# A nanobody against a putative quinol monooxygenase

The target is a putative quinol monooxygenase from Dokdonia.

Target sequence: MISVTAIWTIRKGKESEAISALKILASKVEALEPDTLLYIPQSINTKGYSNPTPNPNDILFVEMYKDQAAFDFHLYGPNGEKDPSGSFVDFVNEYGHLFEWDDTTNMPKMIVTALSAFTGFVREGMTFHCKP

Starting nanobody, numbered sequentially along the chain: QVQLVESGGGSVQAGGSLRLSCAASGYRYLVTAMAWFRQAPGKGDERVAVIYIPRREINYADSVKGRFTISQDNAKNTVYLQMNSLKPEDTALYYCASERSAPFGPPETNWGQGTQVTVSS

Computed backbone of the complex, before any changes:
């Protein structure tokens, strides 16, 4: 099992369009990636407790993949790195201009942390309620 | 094999126009930038135009700004350079480059062989 957190930053003035694009992304991941076990893009709760104060245009993704093959599938699609397609590539191609960009990698600016869960639980029968 | 194929070069009189094409083939990585460079006789290489494809940004060298236009075919990894109001000093070998990026790998740059543009007085 592979856990990942990612932070992307929405460009000033693109907030509404970026949120709409992220909803489409989450729906595609749910539909097309059965081994992506958890995928939650989240905006900053400006009325919530934060320390230090975050950039209000940050989007934090909380992600969990069955294994490395599931993560690679998310990044590159069914044909792998040599012929990339799928949810991540399509999102960058169509919507990457809505986010702050990293000039050195020529990709959207992102802070990605790969994680190894050593303990924890999910309650049986939980339903995720962010969908209508 | 990754290949960049330029076309559209040739000879033209000053004030004329040419349109160059650069097509990438051989693999299907995410193409994140394509650029046109030129090398004139006795001079170093100059990047004349670059298009950052998912970023939707374009930059030109001052020497060609207002005269040259870079554009892309959205369905293909192909870019064009429309060169208007050509001057003898635009005479050069024009070649393209592509940058391909991956989420967690280093970017890869590939270069074409070039197409000659000659502008006579």
């Amino acid at each position: 099992m592979i856990s990942v957190t990612a932070i992307w930053t929405i460009r000033k003035g693109k907030e509404s369009e970026a949120i709409s694009a992220l909803k489409i992304l989450a729906s595609k991941v749910e539909a097309l990636e059965p081994d992506t076990l958890l995928y939650i893009p989240q905006s900053i709760n400006t009325k919530g407790y934060s320390n230090p104060t975050p950039n209000p245009n940050d989007i934090l993704f909380v992600e969990m993949y069955k294994d490395q093959a599931a993560f690679d599938f998310h990044l590159y699609g069914p044909n792998g790195e040599k012929d990339p397609s799928g949810s991540f590539v399509d999102f960058v191609n169509e919507y990457g201009h809505l986010f702050e960009w990293d000039d050195t990698t020529n990709m959207p600016k992102m802070i990605v942390t790969a994680l190894s869960a050593f303990t924890g639980f999910v309650r049986e029968g939980m339903t995720f309620h962010c969908k209508p | 094999q990754v290949q960049l194929v330029e076309s559209g070069g040739g000879s033209v009189q000053a004030g004329g126009s040419l349109r160059l094409s650069c097509a990438a083939s051989g693999y299907r990585y995410l193409v994140t930038a394509m650029a046109w460079f030129r090398q004139a006789p006795g001079k170093g290489d100059e990047r004349v135009a670059v298009i950052y494809i998912p970023r939707r940004e374009i930059n030109y060298a001052d020497s060609v700004k207002g005269r040259f236009t870079i554009s892309q075919d959205n369905a293909k990894n192909t870019v064009y350079l429309q060169m208007n109001s050509l001057k003898p000093e635009d005479t050069a070998l024009y070649y393209c480059a592509s940058e391909r990026s991956a989420p967690f790998g280093p970017p890869e740059t590939n270069w074409g062989q070039g197409t000659q543009v000659t502008v006579s007085s």

All structures and binding effects here are computer predictions, not measurements.

## CDR1 and CDR3 contacts

The first trial, Leu30→Asp in the nanobody's CDR1, scores far below the starting design, which remains the parent. Leucine lies against target Val92 and Met107, whereas the aspartate variant cannot be placed with confidence. A carboxylate is probably costly to bury on that nonpolar patch.

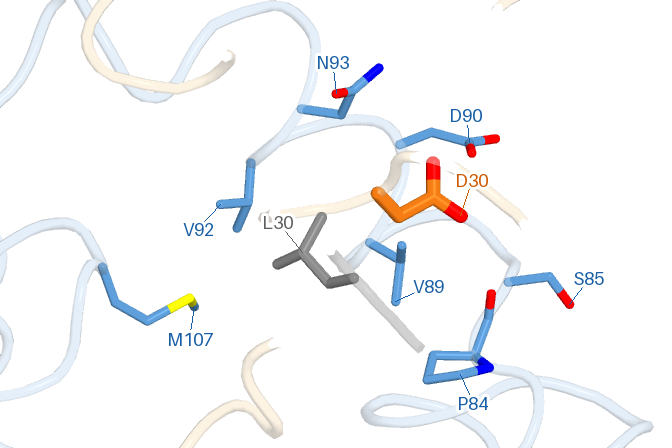
Leu30→Asp, with the old side chain gray, the new one orange and target residues blue, including Val89, Val92 and Met107. The close-ups each come from a single predicted structure, whose polar contacts are dashed; the text goes by what most predictions agree on, which may be fewer bonds.

Leu30→Arg also falls far below the parent, with no reliable pose. Since both charges fail, the likely problem is putting any charge against target Val92 and Met107.

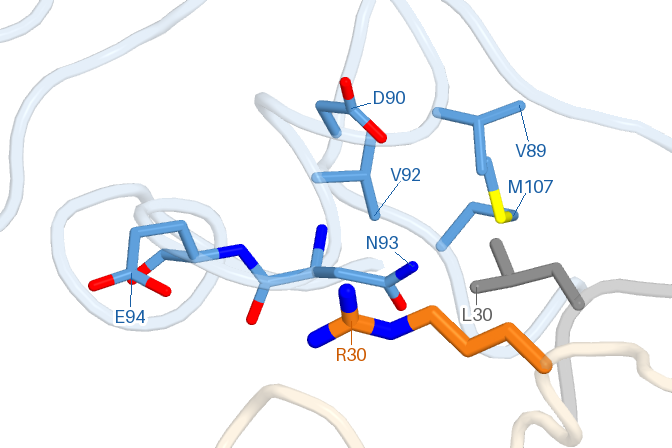
Leu30→Arg, overlaid on the parent's pose near target Val92, Asn93 and Met107.

Tyr27→Trp + Glu99→His, spanning CDR1 and CDR3, lands far below the parent. Tyr27 only grazes target Lys82, while Glu99 hydrogen-bonds to target Asn106. Both replacements add ring bulk, but the variant's placement is uncertain and neither can be blamed alone.

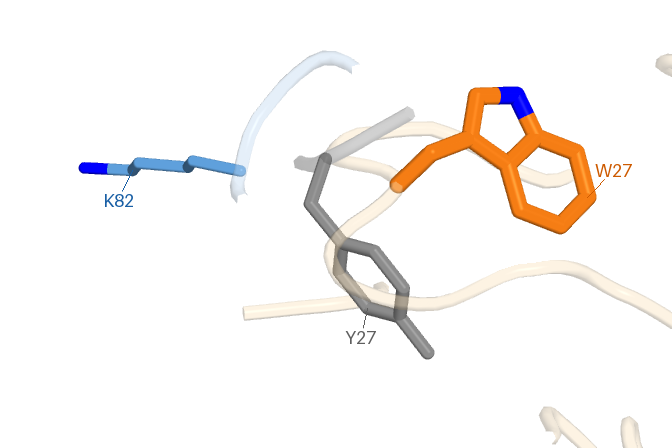
Tyr27→Trp beside target Lys82.

With Thr32→Asn in CDR1, the design scores far below the parent. Threonine hydrogen-bonds to target Asn106 through both backbone and side chain. Asparagine is polar too, yet yields no dependable pose, suggesting that the shape of the side chain matters.

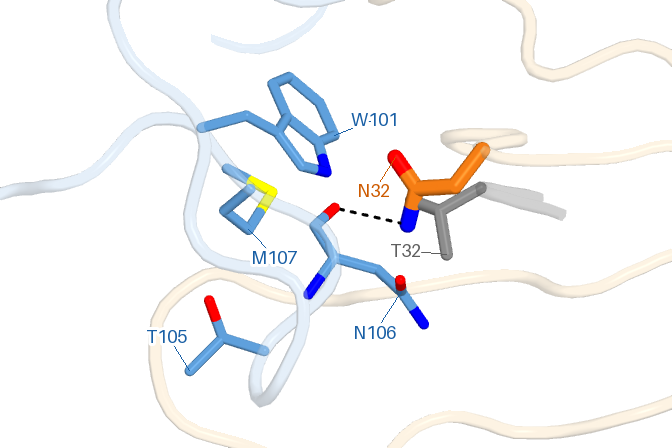
Thr32→Asn near target Trp101, Thr105, Asn106 and Met107.

Ser101→Gln in CDR3 comes in below the parent. Serine bonds to the backbone of target Thr105 and rests on target Met107. The variant has no trustworthy placement; glutamine may be too long for so close an approach.

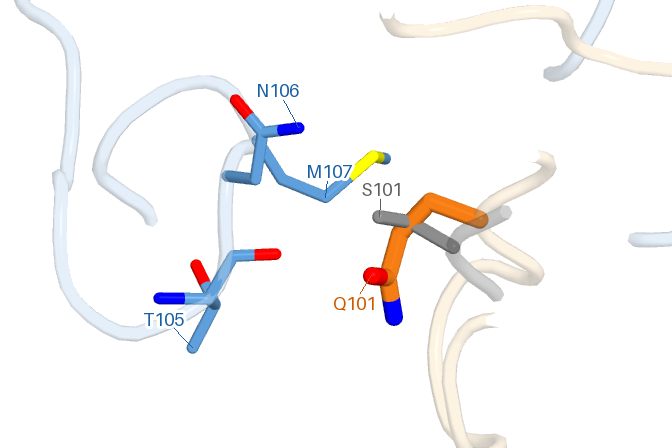
Ser101→Gln beside target Thr105, Asn106 and Met107.

Thr32→Glu drops far below the parent. Where threonine makes two hydrogen bonds with target Asn106, there is again no settled pose. Glutamate and asparagine both reach farther than threonine, so this site may need a compact hydroxyl side chain.

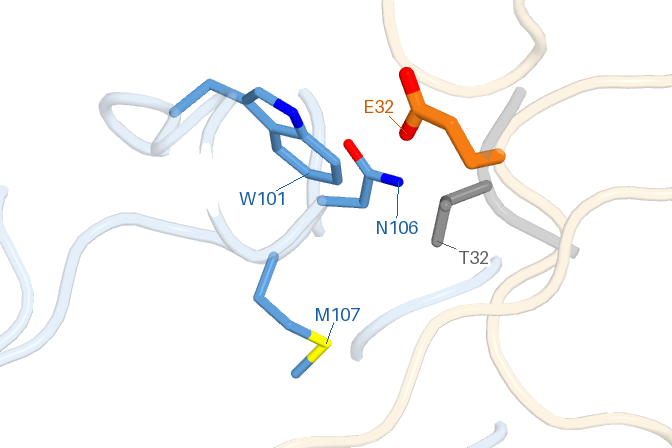
Thr32→Glu near target Trp101, Asn106 and Met107.

## CDR3 along the target's Thr105–Met107 loop

Glu99→Gln scores above the parent and takes its place. Glutamine keeps the hydrogen bond to target Asn106 and now packs against it too, while nanobody Pro107 gains contact with target Thr105. A neutral amide can both donate and accept hydrogen bonds, and is probably easier to bury here than a carboxylate.

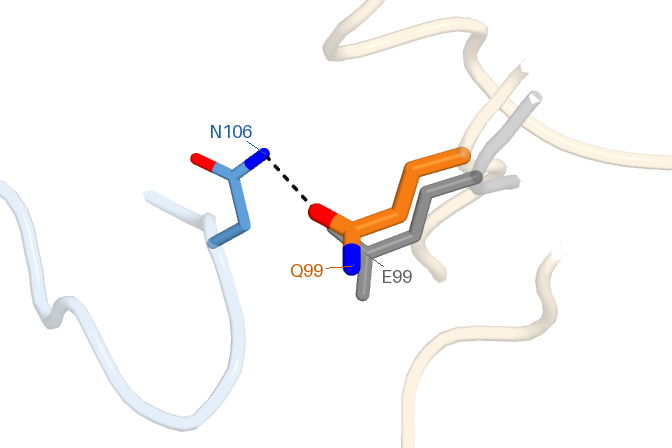
Glu99→Gln beside target Asn106.

Ser101→Ala ends up below the new parent. Alanine still touches target Met107 but loses the hydrogen bonds that serine now makes to the backbone of target Thr105 and Asn106. Taken with the glutamine result, this suggests the position needs both small size and a hydroxyl.

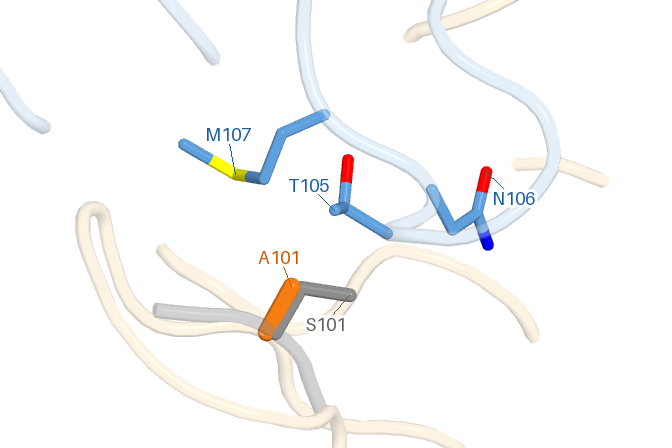
Ser101→Ala with target Thr105, Asn106 and Met107.

## CDR2 and the neighbouring loops

Pro54→Gln + Gly105→Arg, in CDR2 and CDR3, comes out above the parent, and both mutations carry forward. Gln54 retains proline's packing against target Val92, Asn93 and Trp101 and its main-chain bond with target His97, while adding a hydrogen bond to Asn93. Arg105 lies against target Glu81 and forms a salt bridge with it, where glycine has no lasting contact. Either addition could explain the gain.

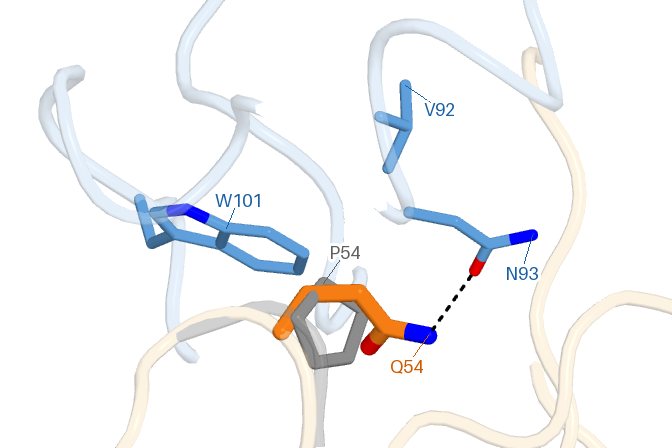
Pro54→Gln among target Val92, Asn93 and Trp101.

Val31→Leu in CDR1 lifts the design above the parent and is kept. Neither side chain makes steady contact with the target. Nearby, nanobody Tyr29 gains a main-chain hydrogen bond with target Lys82, and nanobody Leu30 leaves target Met107. The larger residue may therefore act indirectly, by changing how CDR1 sits.

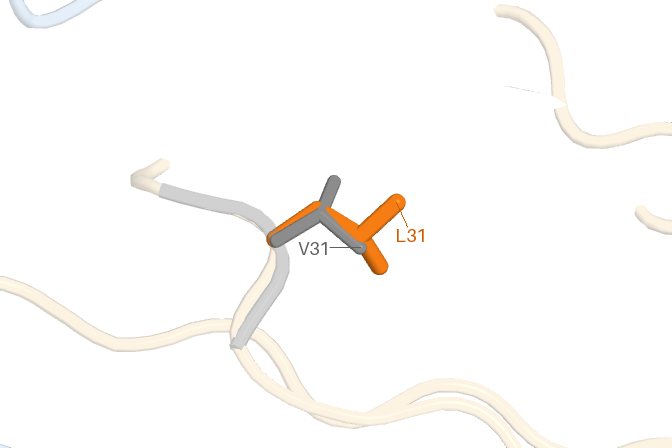
Val31→Leu, with no target residue close enough to draw.

Tyr52→Phe in CDR2 scores about level with the parent and is not retained. Neither ring engages the target consistently, so the hydroxyl appears dispensable. Nanobody Arg55 is no longer close to the like charge of target Arg11, but this brings no evident benefit.

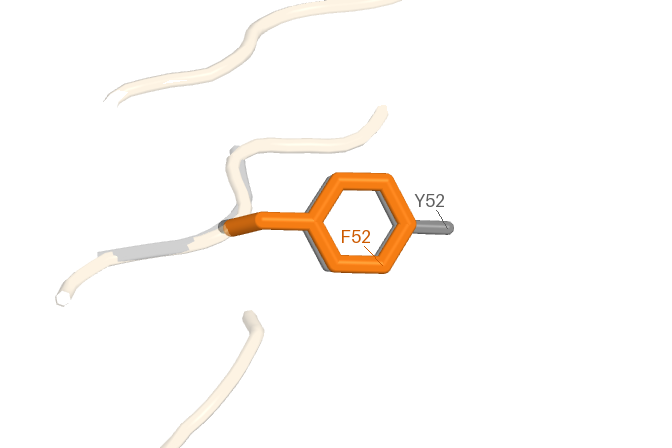
Tyr52→Phe, with no target residue near enough to show.

Glu57→Arg, also in CDR2, puts the design below the parent. Glutamate forms a salt bridge with target Arg11; arginine finds no stable partner and is plausibly repelled. Hydrogen bonds from nanobody Tyr29 to target Lys82 and from nanobody Ser101 to target Thr105 also disappear, so the disturbance extends to the other loops.

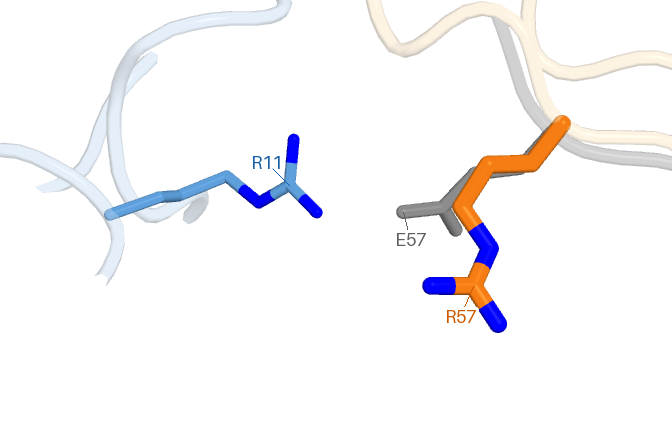
Glu57→Arg near target Arg11.

Next door, Arg56→Thr scores far below the parent. Arginine bonds to the backbone of target Glu94, and both rests against and hydrogen-bonds to target His97. Threonine keeps none of this, presumably because it is too short. The salt bridge between nanobody Glu57 and target Arg11 goes as well, and some new CDR1 packing does not compensate.

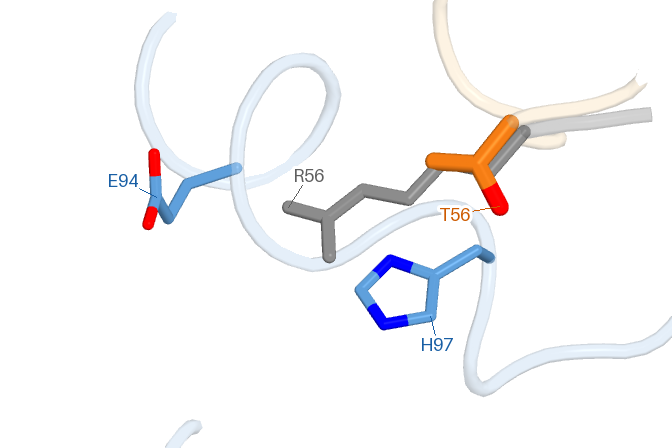
Arg56→Thr beside target Glu94 and His97.

Arg28→Thr + Tyr52→Phe, in CDR1 and CDR2, roughly ties with the parent, which stays. The main-chain bond between Arg28 and target Lys82 gives way to a glancing contact, and position 52 still has no steady partner. Since Tyr52→Phe alone is also neutral, the arginine seems to contribute little in this parent.

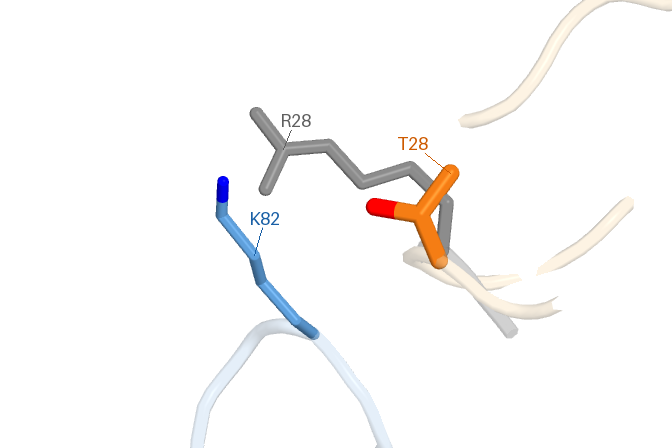
Arg28→Thr beside target Lys82.

Arg28→Thr + Gln54→Pro falls below the parent. Thr28 only brushes the target from Glu81 to Pro84. Proline keeps the packing against target Val92, Asn93 and Trp101, but the hydrogen bonds to target Asn93 and His97 are lost, as is the one from nanobody Tyr29 to target Lys82. The tolerance of Thr28 in the previous trial points toward position 54, although no trial changes that position alone.

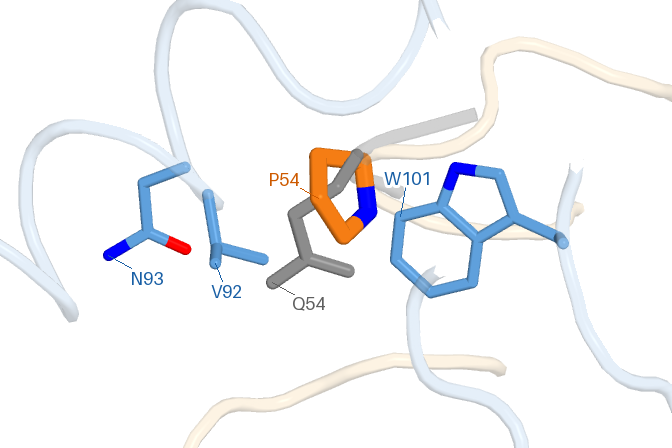
Gln54→Pro among target Val92, Asn93 and Trp101.

## The whole interface

The best design carries Val31→Leu + Pro54→Gln + Glu99→Gln + Gly105→Arg. It scores far above the start, and its interface is predicted with confidence.

Final sequence: QVQLVESGGGSVQAGGSLRLSCAASGYRYLLTAMAWFRQAPGKGDERVAVIYIQRREINYADSVKGRFTISQDNAKNTVYLQMNSLKPEDTALYYCASQRSAPFRPPETNWGQGTQVTVSS

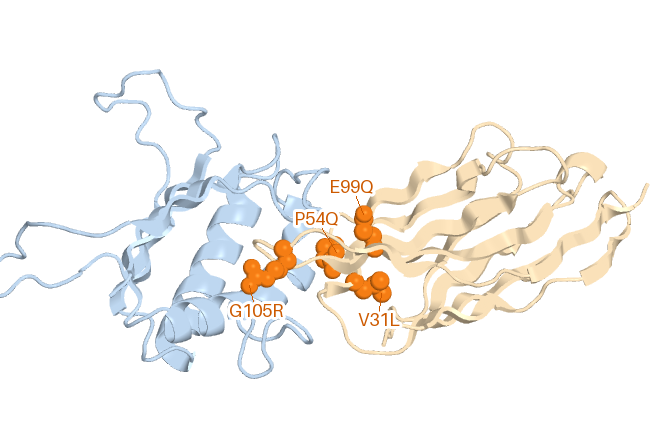
The final complex, with the target pale blue, the nanobody pale orange and side chains that differ from the start as orange spheres.

In CDR2, the predictions favor a long arginine at 56 reaching target Glu94 and His97, and an acid at 57 facing target Arg11. In CDR3, they favor a neutral amide at 99 and a small hydroxyl at 101 against the target's Thr105–Met107 loop. Nanobody Gln54 and Arg105 are favored as a pair, bonding to target Asn93 and Glu81 respectively.

Other contacts persist but are never tested by mutation. Nanobody Pro103 and Phe104 cover a hydrophobic patch that includes target Leu75, Tyr76, Phe88 and Val112, and nanobody Arg55 pairs with target Asp103.

In CDR1, the predictions favor threonine at 32 and leucines at 30 and 31, even though neither leucine steadily touches the target in the final model. Positions 28 and 52 appear to tolerate the substitutions tried. For predicted binding, the changes to avoid are a charge at 30, a longer side chain at 32 or 101, loss of the hydroxyl at 101, a short residue at 56 and a positive charge at 57.